The site on this CsbD family protein poses a problem of mixed chemistry. Its mostly helical surface sets acidic, basic and small polar side chains beside a few hydrophobic ones, and a binder that covers it must make up for the water those polar groups lose.

Target sequence: MNWDKIEGNWKQMKGDVKTRWGKLTDDQLDVIDGKREKLAGQLQESYGIGREEAEQQIKEFEDSSR

Starting antibody Fv: VH: QVQLVESGAEVKKPGSSVKVSCKASGGTFSSSRSSWVRQAPGRGLEWMGRFSAYSGFTNYAQNFPGRVTITADKSTSTVYMELRSLTSDDTAVYYCARYDSSDDEEVWGQGTMVTVSS VL: AIRMTQSPSTLSASVGDRVTITCRASQTVNFYLAWYQQKPGKAPKLLIYDADTLESGVPSRFSGSGSGTEFTLTISSLQPDDFATYYCQQNSPSEPPTFGQGTRLEIK

Computed backbone of the complex, before any changes:
């Protein structure tokens, strides 16, 4: 899946993102604003994981529908 | 170009099980997801389940409760689907499909006809 | 499970026609919608994924649109090779994938 489509539909996508990563708050999702880089940084902080693992989780989410 | 080859057609009796294999030539197993889809003669497509080699997770459709098991053999790049407690309603062509995120391409096997009759 | 309903069930058309097939979901699937083409005796072939993204190698006369619960597949100028059965499939990450019941596109 192309992250550009997720970013362009962020309002609709926030629910799916929050379901996948339940520790993220609505305020944090608003700050992320569909930016892949910001999501990766927030996952590192909220879940205590490294950048590589955060990127792997984001890639898995991006491809999960296929 | 990845190709998927499924095992041959099978004729089964009610109450028995069938296990269909799906072997990939090429591609990267660890970045792939394999799905099973069936189609009864003259009917539509029915999604059965998916195995992700990336996560190791398997997901199943709700309409086969406890009857479907999907497994994989990484060393041979092969995914298997076992359907148990067969009835005549299970007569169908069984397709495997694989998506490999490393080349962003979906490929399908040729289909395996499973006939369940007494 | 998310029900996918296609319309029409059968569509008759001539070469050169503009053809539209509709798919409706029982709940939102955002943009997680694919279109497949299937000819008798063959495996399904992916045409469109993510509602409007054309799969590599698929002719540009095919296009998809929609989001949420209503989606369309359009063939801008029907060719002889396009007579087939078409299926939509939702693949929202929150639910198991489901197919529509299919639309058979016939000559005439």

All structures and outcomes here are computed, and none has been confirmed by experiment. Binder residues are labelled heavy or light and numbered sequentially along each chain; residues without a chain label are the target's. Each design is built on, and compared with, the best so far, called the reference.

## Design 1: heavy 104

Would heavy D104->N hurt how this binder sticks to the target?

Prediction: No, likely no real effect. The starting design remains the reference.

The CDR-H3 aspartate forms a salt bridge with target R66, which the neutral asparagine only grazes. That charge pair appears dispensable in this setting.

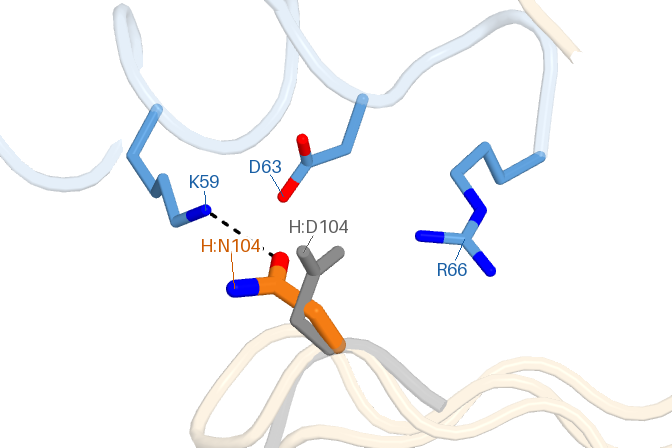
Heavy D104->N near target K59, D63 and R66, with the old binder laid onto the new pose (old side chain gray, new orange, target residues blue). The close-ups each come from a single predicted structure, whose polar contacts are dashed; the description keeps to bonds found in a majority of the models.

## Design 2: light 93

What is the call on light P93->Y: keep, cut, or indifferent?

Prediction: Keep; binding should improve. This becomes the reference.

The CDR-L3 proline scarcely reaches target D16 and S64. Tyrosine lies against both, plus T19, R20 and F61, so its broad ring probably fills space that proline leaves open.

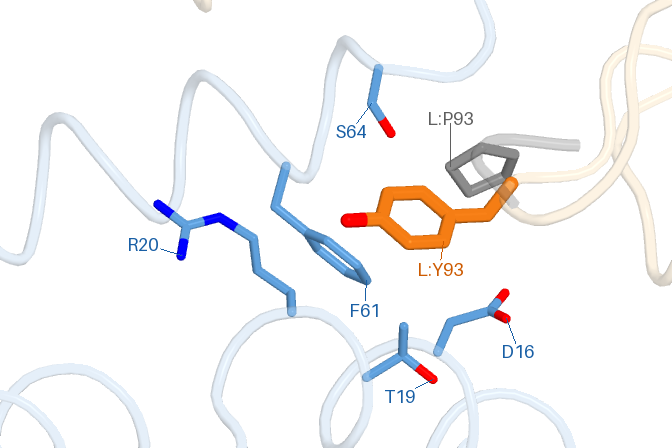
Light P93->Y with target D16, T19, R20, F61 and S64.

## Design 3: light 31

True or false: would light F31->N favor binding?

Prediction: False; it would strongly disfavor binding, and is dropped.

The CDR-L1 phenylalanine rests against target K5 and N9. The asparagine variant cannot be placed reliably on the target, so its contacts are unknown, though lost hydrophobic surface is a plausible cause.

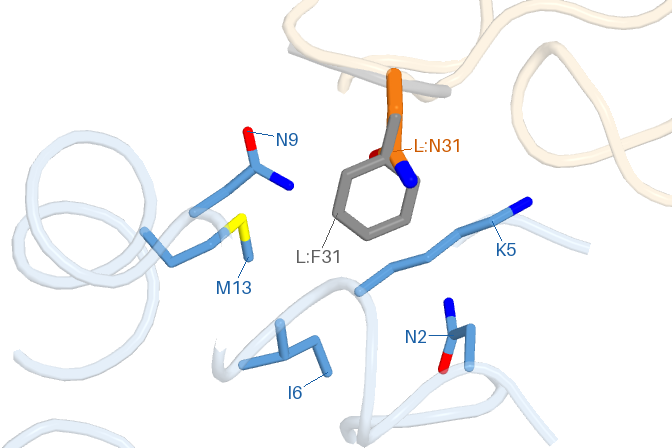
Light F31->N laid onto the earlier design's pose, near target K5, I6, N9 and M13.

## Design 4: heavy 33

Does heavy R33->F make the association less stable?

Prediction: No, it should become far more stable. This is the new reference.

The CDR-H1 arginine touches target D63 and hydrogen-bonds to its backbone, whereas phenylalanine spreads across E60, D63 and S64. Heavy R50 gains a hydrogen bond to the S64 backbone, heavy S52 gains one to E60, and heavy Y54 meets K59. The flat ring may let neighboring residues settle against this helix.

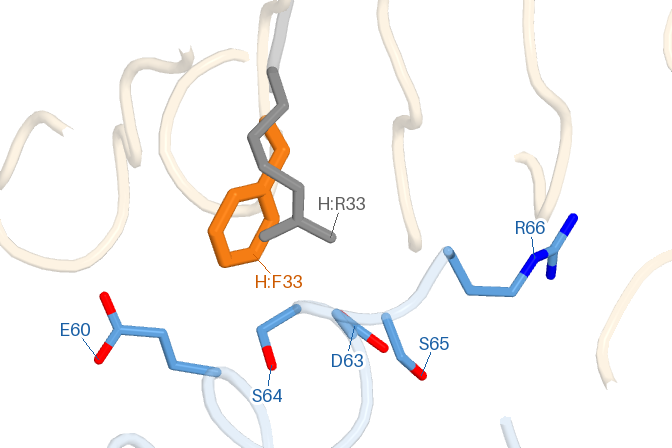
Heavy R33->F with target E60, D63, S64, S65 and R66.

## Design 5: light 91 and 93

How does light N91->Y with light Y93->F rate: helps, hurts, or neutral?

Prediction: Hurts, by a large margin. Neither is kept.

At light 91, tyrosine still touches target S65 but lacks asparagine's hydrogen bonds to the S65 and R66 backbone. At light 93, phenylalanine retains D16 and F61 while trading T19 and R20 for M1, S64 and S65. Losing the amide or the hydroxyl could matter, as could the added bulk.

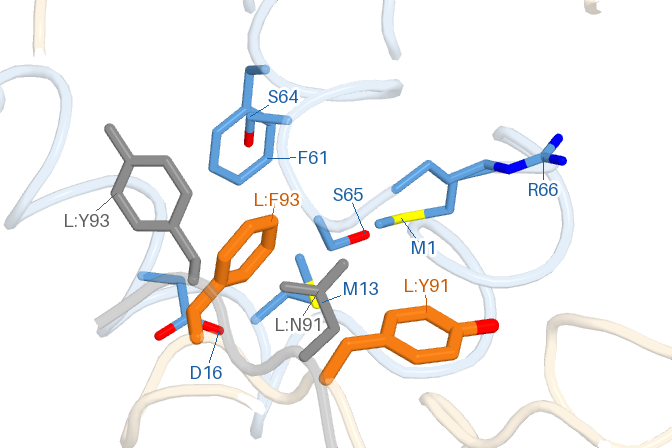
Light N91->Y and light Y93->F with target M1, D16, F61, S64, S65 and R66.

## Design 6: heavy 101 and 104

What do heavy S101->W and heavy D104->W mean for binding?

Prediction: Decline, and a steep one. The reference stands.

At heavy 101, tryptophan covers target K59, E60 and D63, where serine makes little contact. At heavy 104, the R66 salt bridge gives way to contact with M1. Heavy Y54 shifts from K59 and D63 toward Q56 and Q57, suggesting that the bulkier CDR-H3 displaces a useful neighbor.

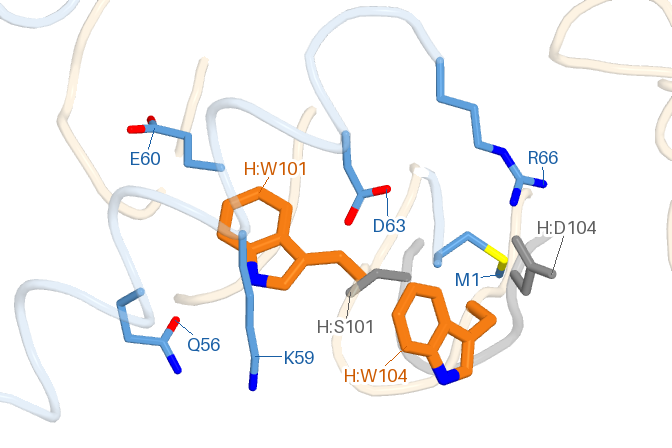
Heavy S101->W and heavy D104->W with target M1, K59, E60, D63 and R66.

## Design 7: heavy 33

Would heavy F33->K weaken the binder's hold?

Prediction: Yes, it is expected to hurt badly. Phenylalanine stays.

Lysine hydrogen-bonds to the backbone of target D63 and R66 but gives up the ring's packing. The neighboring contacts gained in design 4 also vanish. Despite the nearby acids, this position seems to prefer nonpolar surface to positive charge.

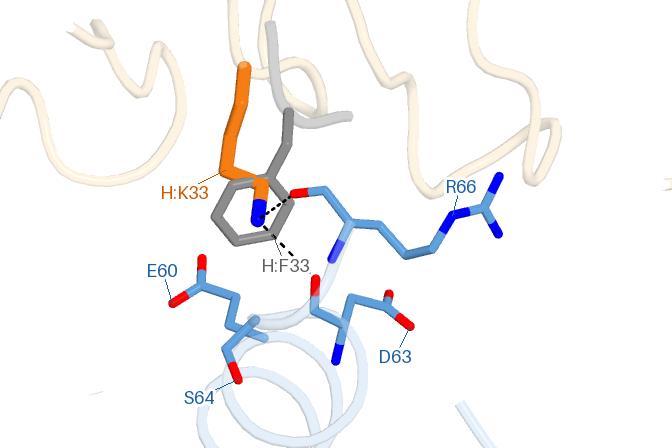
Heavy F33->K with target E60, D63, S64 and R66.

## Design 8: light 97

Keep, cut, or indifferent on light P97->R?

Prediction: Indifferent; modelled binding is flat, and proline stays.

This CDR-L3 proline has no consistent contact, while arginine hydrogen-bonds to the backbone of target S64 and R66. Light D50 gains a bond to S65, but light N91 loses its hold there, so gains and losses may cancel.

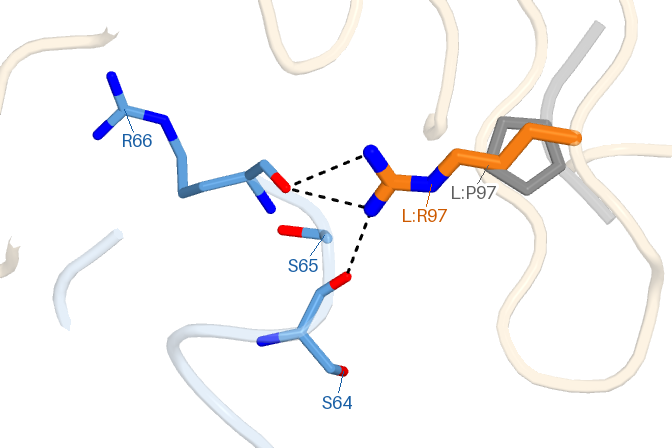
Light P97->R with target S64, S65 and R66.

## Design 9: light 32 and 49

True or false: would light Y32->L with light Y49->Q favor binding?

Prediction: True. Both enter the reference.

In CDR-L1, leucine touches target M1 and M13 in place of tyrosine's M13 and S65, a reasonable hydrophobic match. At framework position light 49, glutamine preserves contact with R66 and adds hydrogen bonds to the S65 side chain and backbone. Light Y93 and light S94 gain bonds to D16, while heavy Y99 and light N91 lose theirs to R66 and S65, respectively. Neither mutation can be credited alone.

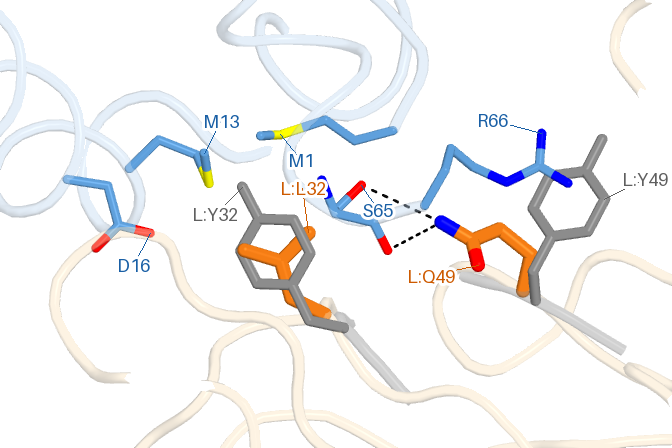
Light Y32->L and light Y49->Q with target M1, M13, D16, S65 and R66.

## Design 10: heavy 33

Does heavy F33->L destabilize the complex?

Prediction: No, stability should be about the same. The reference keeps phenylalanine.

Of the ring's partners, target E60, D63 and S64, leucine retains only D63. Since arginine and lysine both fare much worse, hydrophobic character probably counts for more here than aromaticity.

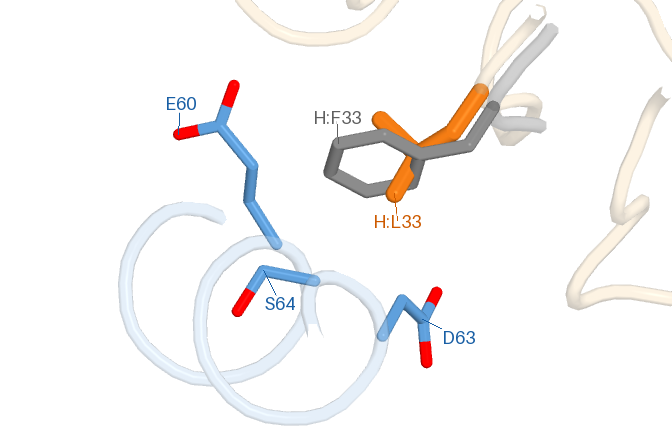
Heavy F33->L with target E60, D63 and S64.

## Design 11: heavy 54 and 101

Which word describes binding after heavy Y54->T and heavy S101->R?

Prediction: Decline. Both are dropped.

The CDR-H2 tyrosine lies along target K59, E60 and D63, with hydrogen bonds to Q56 and D63. Threonine merely touches Q56 and E60. Arginine, reaching further than serine, meets K59 and forms a salt bridge with D63, which apparently cannot offset the missing ring.

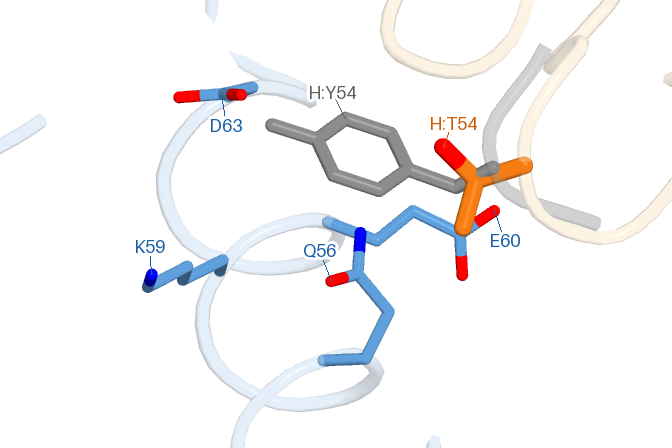
Heavy Y54->T with target Q56, K59, E60 and D63.

## Design 12: heavy 104 and light 50

Heavy D104->S with light D50->N: helps, hurts, or neutral?

Prediction: Hurts greatly. Both aspartates stay.

Serine loses the salt bridge to target R66. In CDR-L2, asparagine still touches K5 but loses M1 and the backbone hydrogen bond to K5. The tolerance for an uncharged heavy 104 in design 1 points toward light 50, but that involves a different substitution and reference.

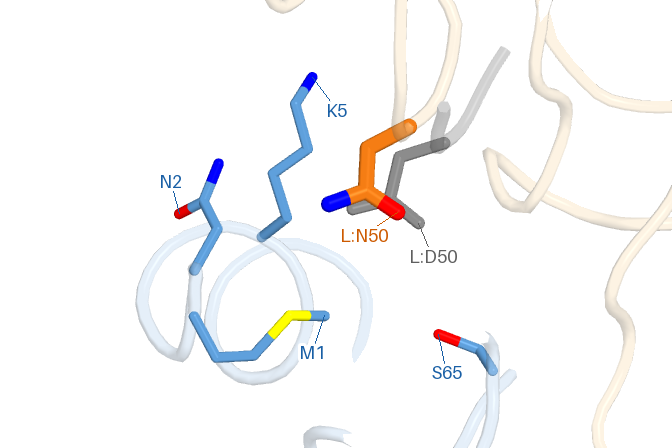
Light D50->N with target M1, N2, K5 and S65.

## Design 13: light 55

Would light E55->Y hurt binding?

Prediction: Yes, it is expected to hurt. Glutamate stays.

The CDR-L2 glutamate forms a salt bridge with target R66, whereas tyrosine finds no lasting partner. The bridge from heavy D104 also disappears, so the cost may come from depriving R66 of both acids.

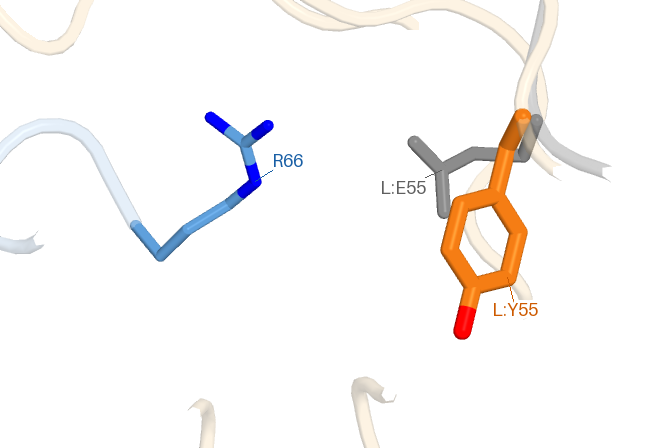
Light E55->Y with target R66.

## Design 14: heavy 54 and light 50

What is the call on heavy Y54->W with light D50->W: keep, cut, or indifferent?

Prediction: Cut; computed binding worsens.

At heavy 54, tryptophan touches target Q56, K59 and E60 but lacks tyrosine's hydrogen bonds. At light 50, it extends beyond M1 and K5 to N2, I6, E62, S65 and R66, while light F31 and light L32 lose M1. Its wider reach may come at the expense of better contacts.

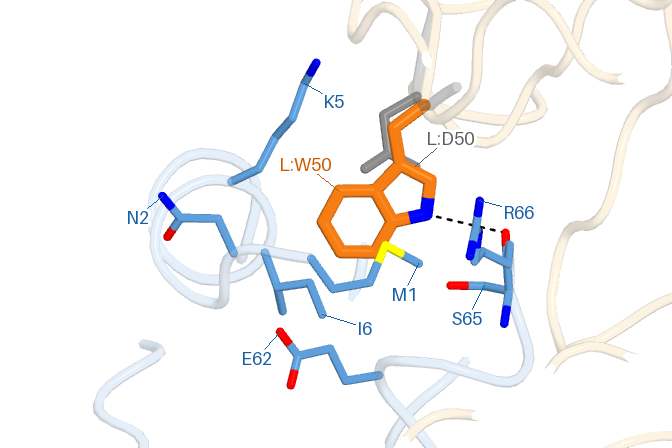
Light D50->W with target M1, N2, K5, I6, E62, S65 and R66.

## Design 15: heavy 54

True or false: would heavy Y54->N favor binding?

Prediction: False; it would disfavor binding. Tyrosine stays.

Asparagine touches only target Q56, giving up K59, E60, D63 and both hydrogen bonds. This single mutation suggests that a short polar group cannot replace a ring spanning the helix surface.

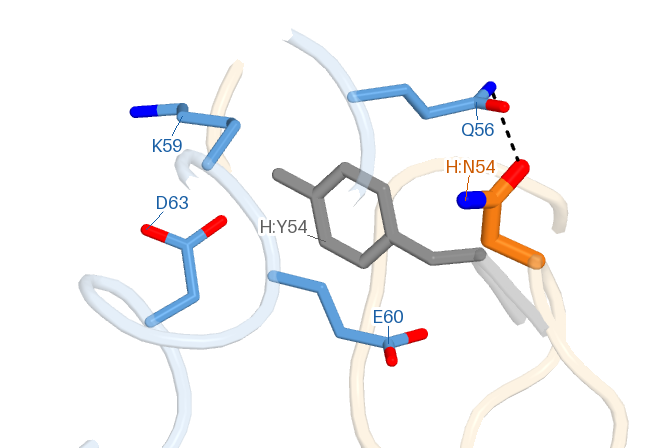
Heavy Y54->N with target Q56, K59, E60 and D63.

## Design 16: light 50

Does light D50->K make the association less stable?

Prediction: Yes, it should become much less stable. Aspartate stays.

Lysine still touches target K5 and bonds to the S65 backbone, but loses the backbone hydrogen bond to K5. It also loses M1, as do light F31 and light L32. A positive charge beside K5 plausibly unsettles this patch.

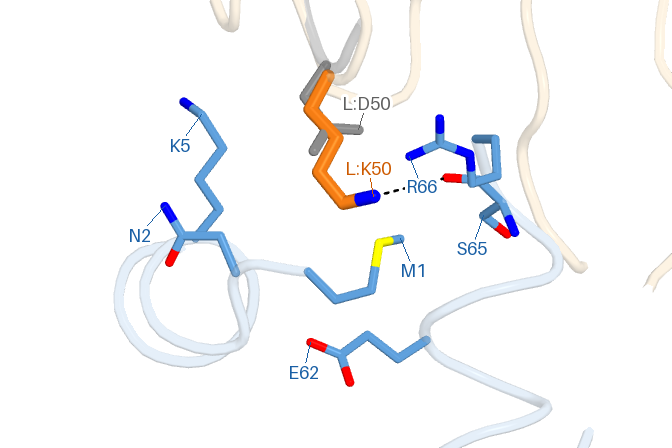
Light D50->K with target M1, K5, E62, S65 and R66.

## Design 17: light 30

What is the effect of light N30->Y on binding?

Prediction: None. The reference is unchanged.

Both CDR-L1 side chains touch target Q12 and M13, and tyrosine adds a hydrogen bond to the Q12 backbone. Light D50 gains a bond to the N2 backbone but loses packing against M1 and K5, and light L32 loses M13. The exchange seems roughly even.

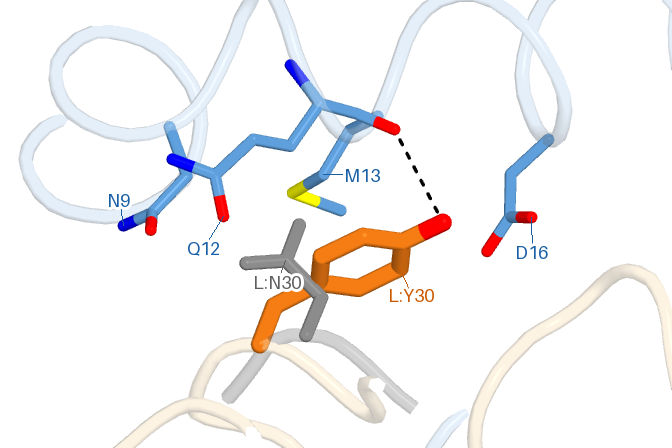
Light N30->Y with target N9, Q12, M13 and D16.

## Design 18: light 31

How does light F31->Q rate: helps, hurts, or neutral?

Prediction: Hurts severely. Phenylalanine stays.

In this reference the ring nestles among target M1, K5, I6, N9 and M13, while glutamine offers only a hydrogen bond to N9. As in design 3, an amide seems a poor substitute for hydrophobic packing.

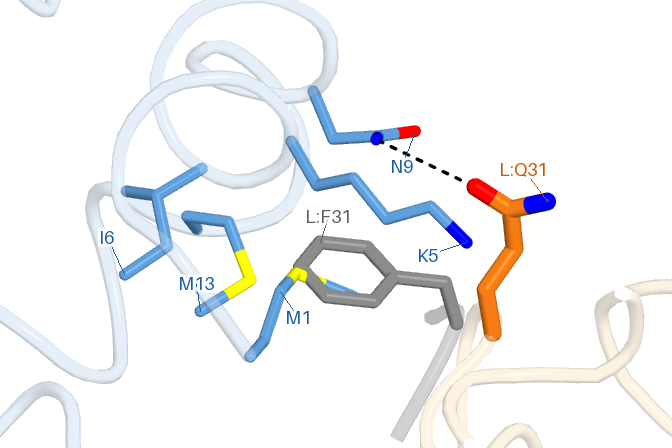
Light F31->Q with target M1, K5, I6, N9 and M13.

## What this target wants

The best overall is design 9, which carries heavy R33->F, light Y32->L, light Y49->Q and light P93->Y. It is predicted to bind far better than the start, with a confidently modelled interface.

Final sequence: VH: QVQLVESGAEVKKPGSSVKVSCKASGGTFSSSFSSWVRQAPGRGLEWMGRFSAYSGFTNYAQNFPGRVTITADKSTSTVYMELRSLTSDDTAVYYCARYDSSDDEEVWGQGTMVTVSS VL: AIRMTQSPSTLSASVGDRVTITCRASQTVNFLLAWYQQKPGKAPKLLIQDADTLESGVPSRFSGSGSGTEFTLTISSLQPDDFATYYCQQNSYSEPPTFGQGTRLEIK

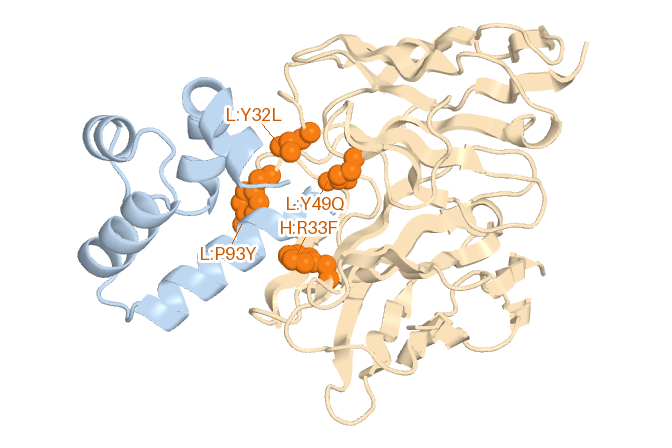
The final complex, with the target pale blue, the binder pale orange and side chains that differ from the start as orange spheres.

On the heavy chain, the predictions favor phenylalanine or leucine at heavy 33 and tyrosine at heavy 54, along the target helix from Q56 to S64. On the light chain, they favor phenylalanine at light 31 against M1, I6 and M13, and tyrosine at light 93 against D16, T19, R20 and F61. Light L32 and light Q49 are favored as a pair, offering nonpolar contact to the methionines and hydrogen bonds to S65.

Near the target's basic residues, the predictions favor keeping acids: light D50 beside K5 and light E55 beside R66. Heavy D104 also pairs with R66, although asparagine is tolerated there in the starting design.

The predictions argue against positive charge at heavy 33 or light 50, amides in place of the rings at light 31 or heavy 54, and the paired tryptophans tried here. A new contact has to be weighed against whatever its neighbors lose.